# Mutating a minibinder against a Burkholderiales DUF4936 protein

Target sequence: MPAMRELFIYYHLQSIHAAAAEALVIGFQAQLRQQYPPLIPRLLRRSDIGVDGRQTWMETYSTDPMREPRGVTAELEAAIAAQAAVLVPLLDGPRHTEVFSACVS

Starting binder sequence: NDKNKLPIELKFTAGGLKFEADIEATKITKDGEKRVKRKVKLKVNGEEYDMIPERKLEEGEDDEKMKKRIKESVMLMLLAMFEQGFEEV

This is the structural model for those sequences.
């Protein structure tokens, strides 16, 4: 079976923007789950805060393997990016997207 | 091909786990877009994993900047995957 495709998306933001950013991410992740039920979104934050209040967040996206065994498809990836456009003005720098297919031997 | 390959080593400890990654970064062009593909051979406390992450190269990203970003991105992804140093928001 092919390895499931996952997304790991990380970015930085100032603490002053964190409450607004959290609300936006929770909102569009909920909307994405409603539109694509196999999607498993997560929102994570680094435990330590950087110099000058700079935080590092990570969104992860995977799928229920019973319902979408290919993982996060290119089409779903594009939909996630489109929903996340509202977040970009709150970020300190770009939204870094990494596409993974991991195999454990 | 060989001139576009850049070896990177990444070692760190988090939560009592030892992470050792040998990364071979390769610059490629895909549909007119410059990208970097990484073959990551990872050991975590003796268990081996393979990953092939890929991303677009940023404008103005030289090799030194690329190495720094690759080390950061791979470390962050591994920390998240092994639930170290991240908390759920």
């Amino acid at each position: 079976m092919p390895a499931m495709r996952e997304l790991f998306i990380y970015y930085h933001l100032q603490s002053i923007h964190a409450a607004a950013a959290e609300a936006l991410v929770i909102g569009f992740q909920a909307q994405l789950r409603q539109q694509y039920p196999p999607l498993i979104p997560r929102l994570l934050r680094r435990s330590d805060i950087g110099v000058d209040g700079r935080q590092t967040w990570m969104e992860t996206y995977s799928t229920d393997p019973m319902r979408e065994p290919r993982g996060v498809t290119a089409e779903l990836e594009a939909a996630i990016a489109a929903q996340a456009a509202v977040l970009v003005p709150l970020l300190d720098g770009p939204r870094h997207t990494e596409v993974f297919s991991a195999c454990v031997s | 091909n060989d001139k576009n390959k850049l070896p990177i080593e990444l070692k760190f400890t988090a939560g009592g786990l030892k992470f050792e990654a040998d990364i071979e970064a390769t610059k490629i062009t895909k549909d007119g877009e410059k990208r970097v593909k990484r073959k990551v051979k990872l050991k975590v406390n003796g268990e081996e994993y393979d990953m092939i992450p890929e991303r677009k190269l940023e404008e103005g990203e030289d090799d030194e900047k690329m190495k720094k970003r690759i080390k950061e991105s791979v470390m962050l992804m591994l920390l998240a995957m092994f639930e170290q140093g991240f908390e759920e928001v």

The target was a DUF4936 domain-containing protein from Burkholderiales, possibly a single domain of it. The site lay mostly on its β-strands, where Phe8, Tyr10, Met58 and Phe100 offered hydrophobic surface alongside the charged Arg42, Arg45, Arg46 and Glu98. The 89-residue binder began with its helix on this surface, its fourth strand beside target Cys103 and its C-terminal segment paired with target residues 43–47.

All structures here, and every gain, loss or lack of change in binding, were computed rather than measured. Mutations always refer to the binder.

## Step 1: Leu79Tyr and Val89Leu

Leu79Tyr with Val89Leu was predicted to diminish binding. In the helix, Tyr79 leaned on target Arg46, which leucine had only grazed. At the C-terminus, Leu89 kept the backbone hydrogen bond to target Leu43 but traded target Glu22 and Leu44 for Trp57. Either mutation could have been responsible, and the starting sequence remained the working design.

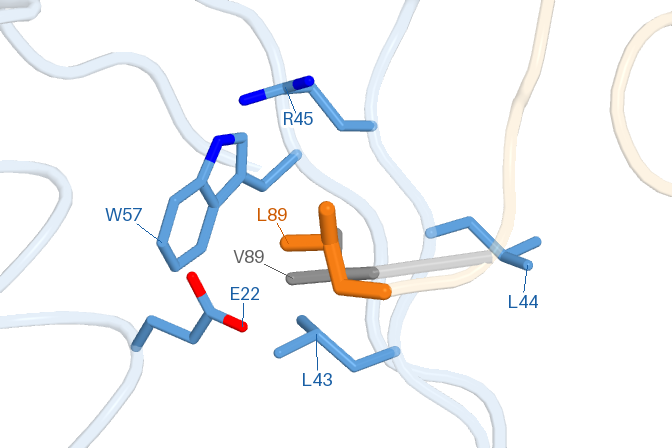
Val89Leu near target Glu22, Leu43, Leu44, Arg45 and Trp57, with the old side chain gray, the new one orange and target residues blue. Dashes in these pictures mark polar contacts in a single prediction; the text counts only contacts that most of the models share.

## Step 2: Glu58Leu and Arg69Gln

Glu58Leu plus Arg69Gln ranked better, and both entered the working design. Loop position 58 had no lasting target contact in either form. In the helix, Gln69 hydrogen-bonded to target Tyr10, which arginine had hardly reached. An amide suits a tyrosine hydroxyl, so this bond was a plausible, though unisolated, contributor.

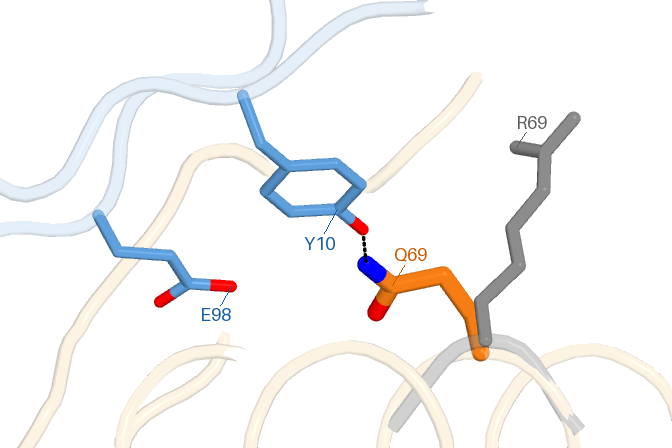
Arg69Gln with target Tyr10 and Glu98.

## Step 3: Leu76Gln

Leu76Gln reduced predicted binding and was dropped. From the helix, leucine had rested against target Tyr10, Arg46 and Thr56, whereas glutamine held only Tyr10. Binder Glu72 also settled against that ring, but the patch apparently preferred nonpolar packing from position 76.

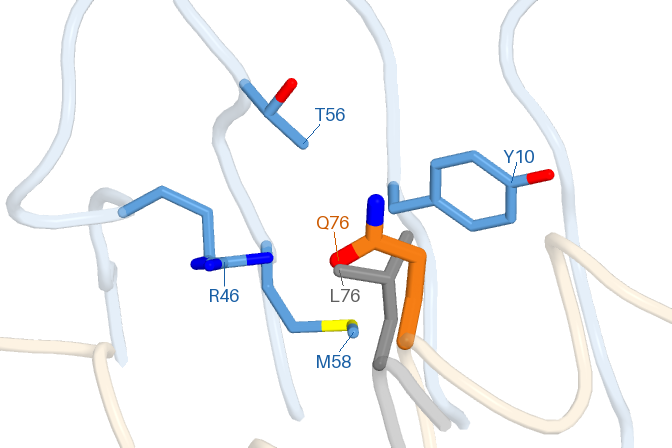
Leu76Gln with target Tyr10, Arg46, Thr56 and Met58.

## Step 4: Tyr49Arg and Glu54Arg

Tyr49Arg and Glu54Arg, both in the fourth strand, ranked worse and were discarded. Position 49 had no persistent contact before or after. Arg54 lay against target Val99 and Ser101 but lost the backbone hydrogen bond to Val99, suggesting that side-chain contact was a poor substitute for strand pairing.

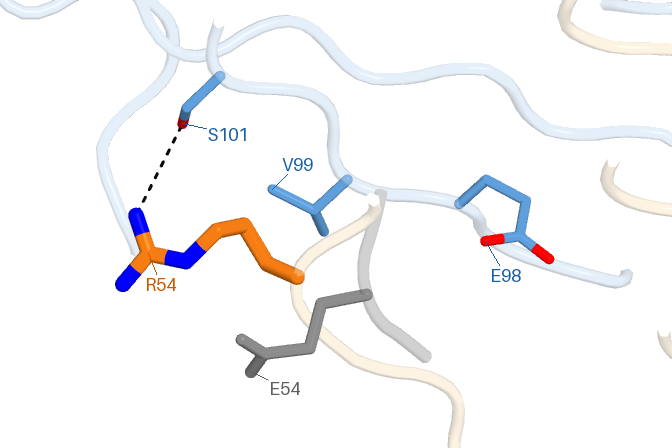
Glu54Arg with target Glu98, Val99 and Ser101.

## Step 5: Arg55Lys and Glu87Trp

With Arg55Lys and Glu87Trp, predicted binding was reduced, so neither was kept. The shorter Lys55 lost arginine's packing and salt bridge with target Glu98. In the fifth strand, Trp87 retained the backbone bond to target Arg45 and touched Ser47, but gave up the Arg45 salt bridge. Binder Gln69 also lost its bond to target Tyr10. Any of these losses could have mattered.

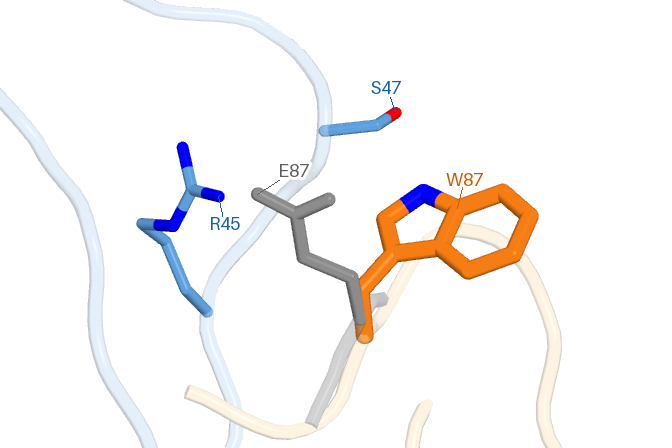
Glu87Trp with target Arg45 and Ser47.

## Step 6: Glu54Tyr

Glu54Tyr ranked worse and was set aside. Tyrosine made no stable target contact, the backbone bond to target Val99 disappeared, and neighboring binder Arg55 stopped packing against target Glu98. As in step 4, disturbed strand pairing was a likely cause.

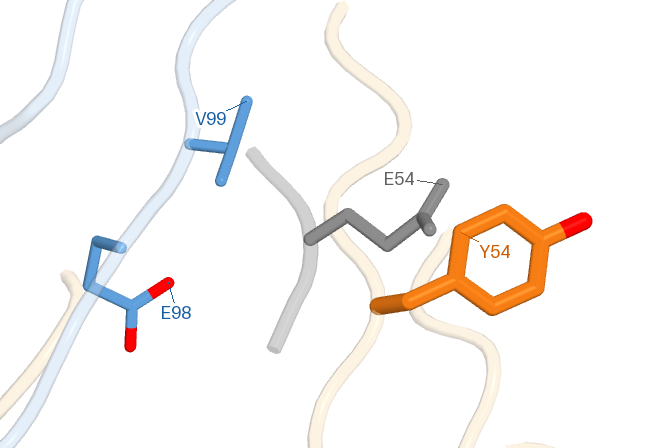
Glu54Tyr with target Glu98 and Val99.

## Step 7: Met77Ile

Met77Ile was predicted to boost binding and was carried forward. This helix position kept its contacts with target Phe8 and Glu98 and picked up Phe100. That last contact came and went across designs, so the benefit may instead have reflected how the stiffer, branched side chain fitted the aromatic patch.

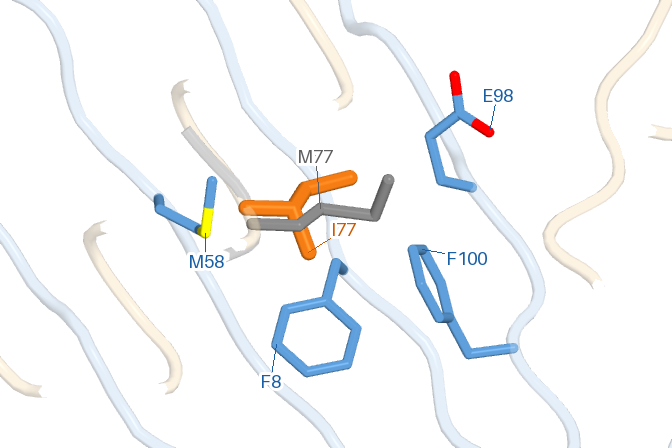
Met77Ile with target Phe8, Met58, Glu98 and Phe100.

## Step 8: Arg38Gln

Arg38Gln improved predicted binding and joined the working design. On the third strand, a salt bridge to target Glu98 became a neutral hydrogen bond, while binder Glu72 and Glu87 gained hydrogen bonds to target Tyr10 and Ser47, respectively. With binder Arg55 already paired to Glu98, a second positive charge was perhaps unnecessary.

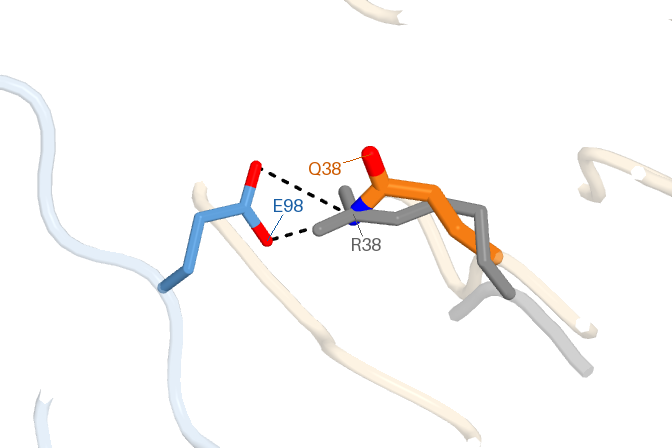
Arg38Gln with target Glu98.

## Step 9: Ala80Ser

Ala80Ser left predicted binding essentially unchanged, and alanine stayed. Both residues sat against target Met58, suggesting that this helix position could tolerate a hydroxyl on a small side chain.

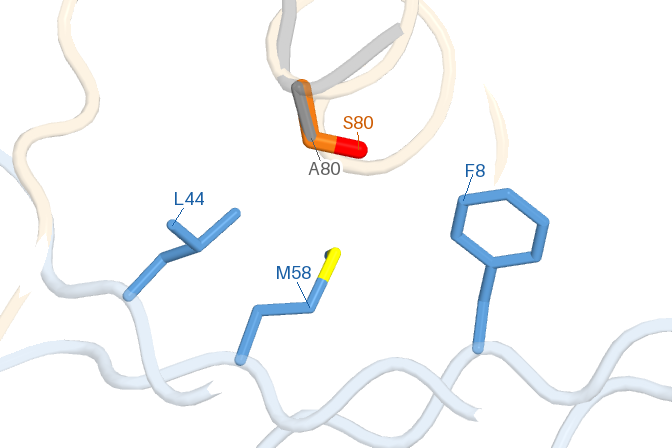
Ala80Ser with target Phe8, Leu44 and Met58.

## Step 10: Glu47Lys and Pro53Ile

The variant carrying Glu47Lys and Pro53Ile ranked better and became the working design. Position 47 had no regular target contact either way, and Ile53 covered target Glu98 and Phe100 as proline had. Along the same strand, binder Asp50 gained packing and a backbone bond with target Cys103. Proline fits β-strands poorly, so its removal may have helped pairing, although neither mutation was tested alone.

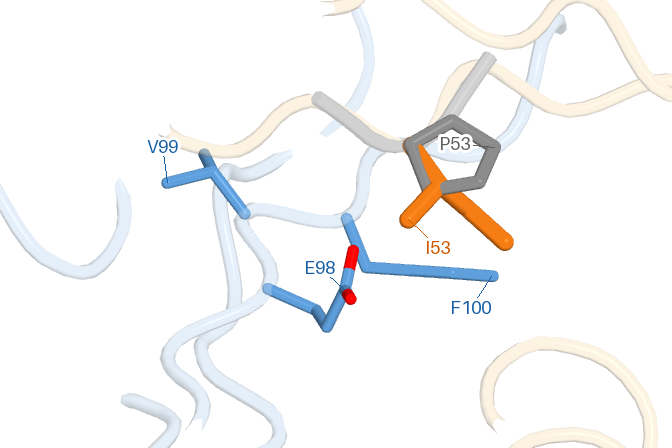
Pro53Ile with target Glu98, Val99 and Phe100.

## Step 11: Ile52Val and Glu87Ile

Ile52Val with Glu87Ile ranked far worse and was rejected. The smaller Val52 kept its backbone bond to target Ser101 but no longer reached Cys103. Ile87 lost its hold on target Arg45 and Ser47, and binder Gly85 lost its bonds to target Arg46 and Ser47. New contacts from binder Glu83 and Gln84 suggested that this segment had shifted.

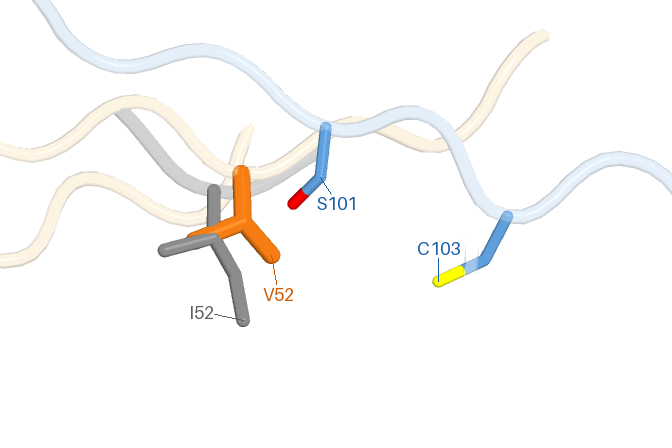
Ile52Val with target Ser101 and Cys103.

## Step 12: Gln38His and Glu54Met

Gln38His and Glu54Met together ranked about the same and were not adopted. His38 merely brushed target Glu98, losing the hydrogen bond. Met54, unlike arginine or tyrosine, preserved the backbone bond to target Val99, consistent with pairing mattering more than negative charge there.

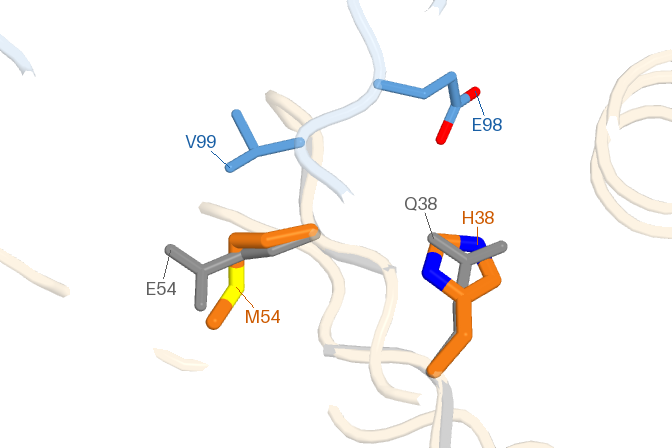
Glu54Met and Gln38His with target Glu98 and Val99.

## Step 13: Ile53Leu and Phe86Lys

Predicted binding was reduced by Ile53Leu plus Phe86Lys, and both were dropped. Leu53 kept target Phe100 but lost Glu98. Phe86 had spanned target Leu44, Arg45, Arg46 and Met58, while lysine retained only Leu44 and brought a positive charge near target Arg42. Lost packing and repulsion probably contributed, though the two mutations were not separated.

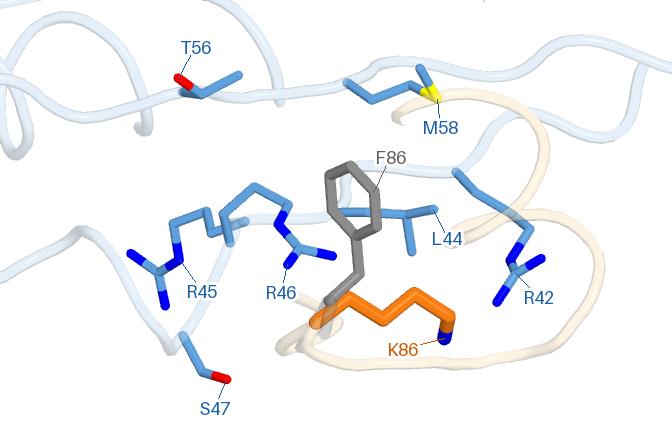
Phe86Lys with target Arg42, Leu44, Arg45, Arg46 and Met58.

## Step 14: Asp50Ile and Ile52His

Asp50Ile with Ile52His made little difference to predicted binding and was not retained. Both positions stopped packing against target Cys103, yet their respective backbone bonds to target Cys103 and Ser101 survived. This stretch seemed to depend mainly on its backbone.

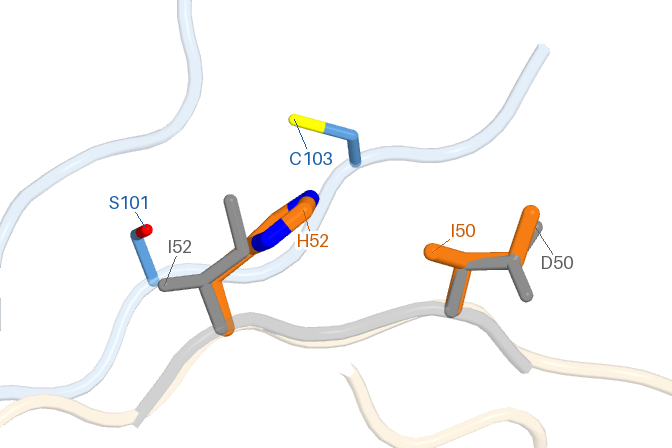
Ile52His and Asp50Ile with target Ser101 and Cys103.

## Step 15: Met51Val

Met51Val ranked about level with the working design, which kept methionine. Valine maintained the contact with target Phe100 and added Ala102, so a smaller hydrophobic residue appeared sufficient on this strand.

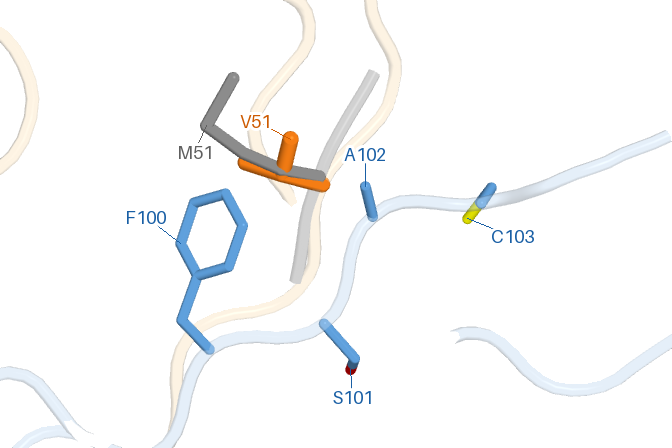
Met51Val with target Phe100, Ser101, Ala102 and Cys103.

## Step 16: Glu88Tyr

After Glu88Tyr, predicted binding was roughly unchanged, and glutamate remained. Tyrosine replaced the salt bridge to target Arg42 with packing against Arg42 and Leu44, possibly an even exchange.

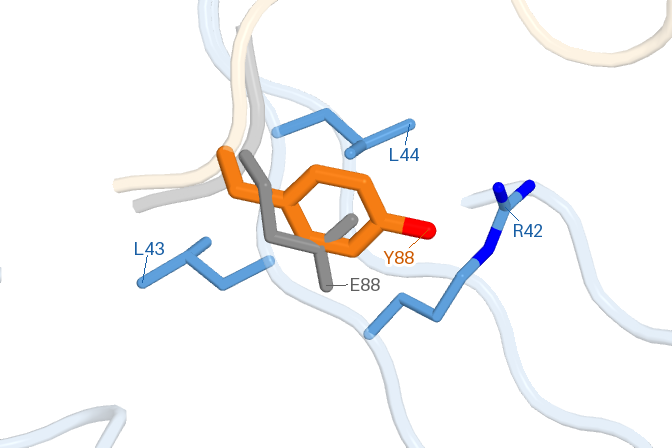
Glu88Tyr with target Arg42, Leu43 and Leu44.

## Step 17: Arg35Val and Glu87Lys

Arg35Val with Glu87Lys was predicted to be about neutral and was not carried forward. On the third strand, Val35 gave up only a marginal contact with target Val99. Lys87 lost its packing against target Ser47 but, despite the reversed charge, preserved the backbone bond to target Arg45.

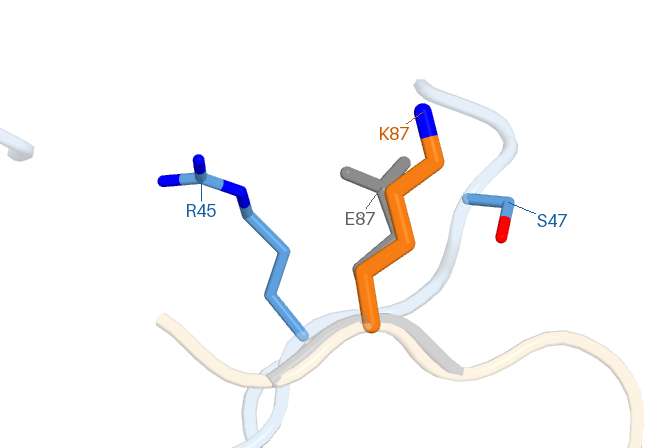
Glu87Lys with target Arg45 and Ser47.

## Step 18: Glu87Ile

Glu87Ile alone was predicted to diminish binding sharply and was discarded. As in step 11, position 87 lost its backbone bond to target Arg45, and binder Gly85 lost its bonds to target Arg46 and Ser47. Ile52Val was therefore not needed for a large drop. Because lysine and tryptophan had preserved the Arg45 pairing, isoleucine's β-branched shape was a likelier cause than the missing charge.

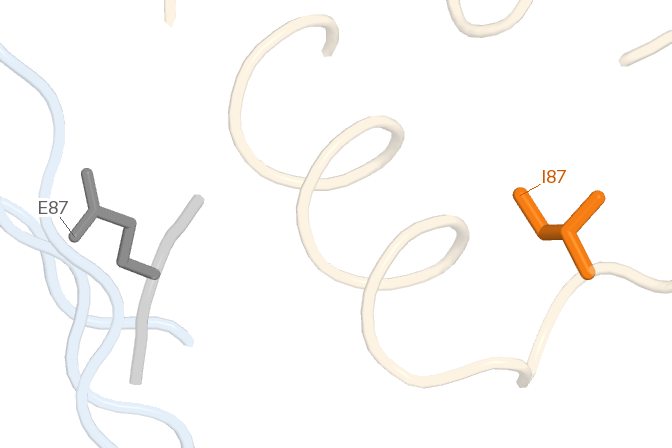
Glu87Ile, with the previous binder overlaid on the new pose and no target residue near enough to draw.

## The resulting design

The best design was the one reached in step 10, carrying Arg38Gln, Glu47Lys, Pro53Ile, Glu58Leu, Arg69Gln and Met77Ile. It ranked far better than the start, and its interface was predicted with confidence.

Final sequence: NDKNKLPIELKFTAGGLKFEADIEATKITKDGEKRVKQKVKLKVNGKEYDMIIERKLLEGEDDEKMKKQIKESVMLILLAMFEQGFEEV

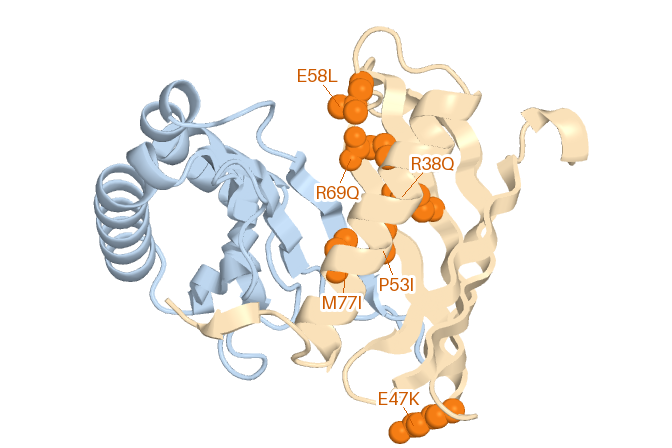
The final complex, with the target pale blue, the binder pale orange and the mutated side chains as orange spheres.

## What this target wants from a binder

The predictions favored backbone pairing along two target segments. Binder residues 50, 52 and 54 paired with target Cys103, Ser101 and Val99, while binder residues 85, 87 and 89 paired with target Ser47, Arg45 and Leu43. Several side-chain changes were tolerated when these bonds survived.

For packing, the predictions favored hydrophobic binder residues: Leu76 on target Tyr10, Ile77 on target Phe8 and, on evidence from paired mutations, Ile53 on target Phe100 and Phe86 on target Leu44 and Met58. The preferred design also placed binder Gln38 and Arg55 at target Glu98, and binder Gln69 at target Tyr10.

The clearest binder choice to avoid was isoleucine at 87, followed by glutamine at 76 and tyrosine at 54. Arginine at 54 and lysine at 55 or 86 also looked unfavorable, although each was tried only alongside another mutation.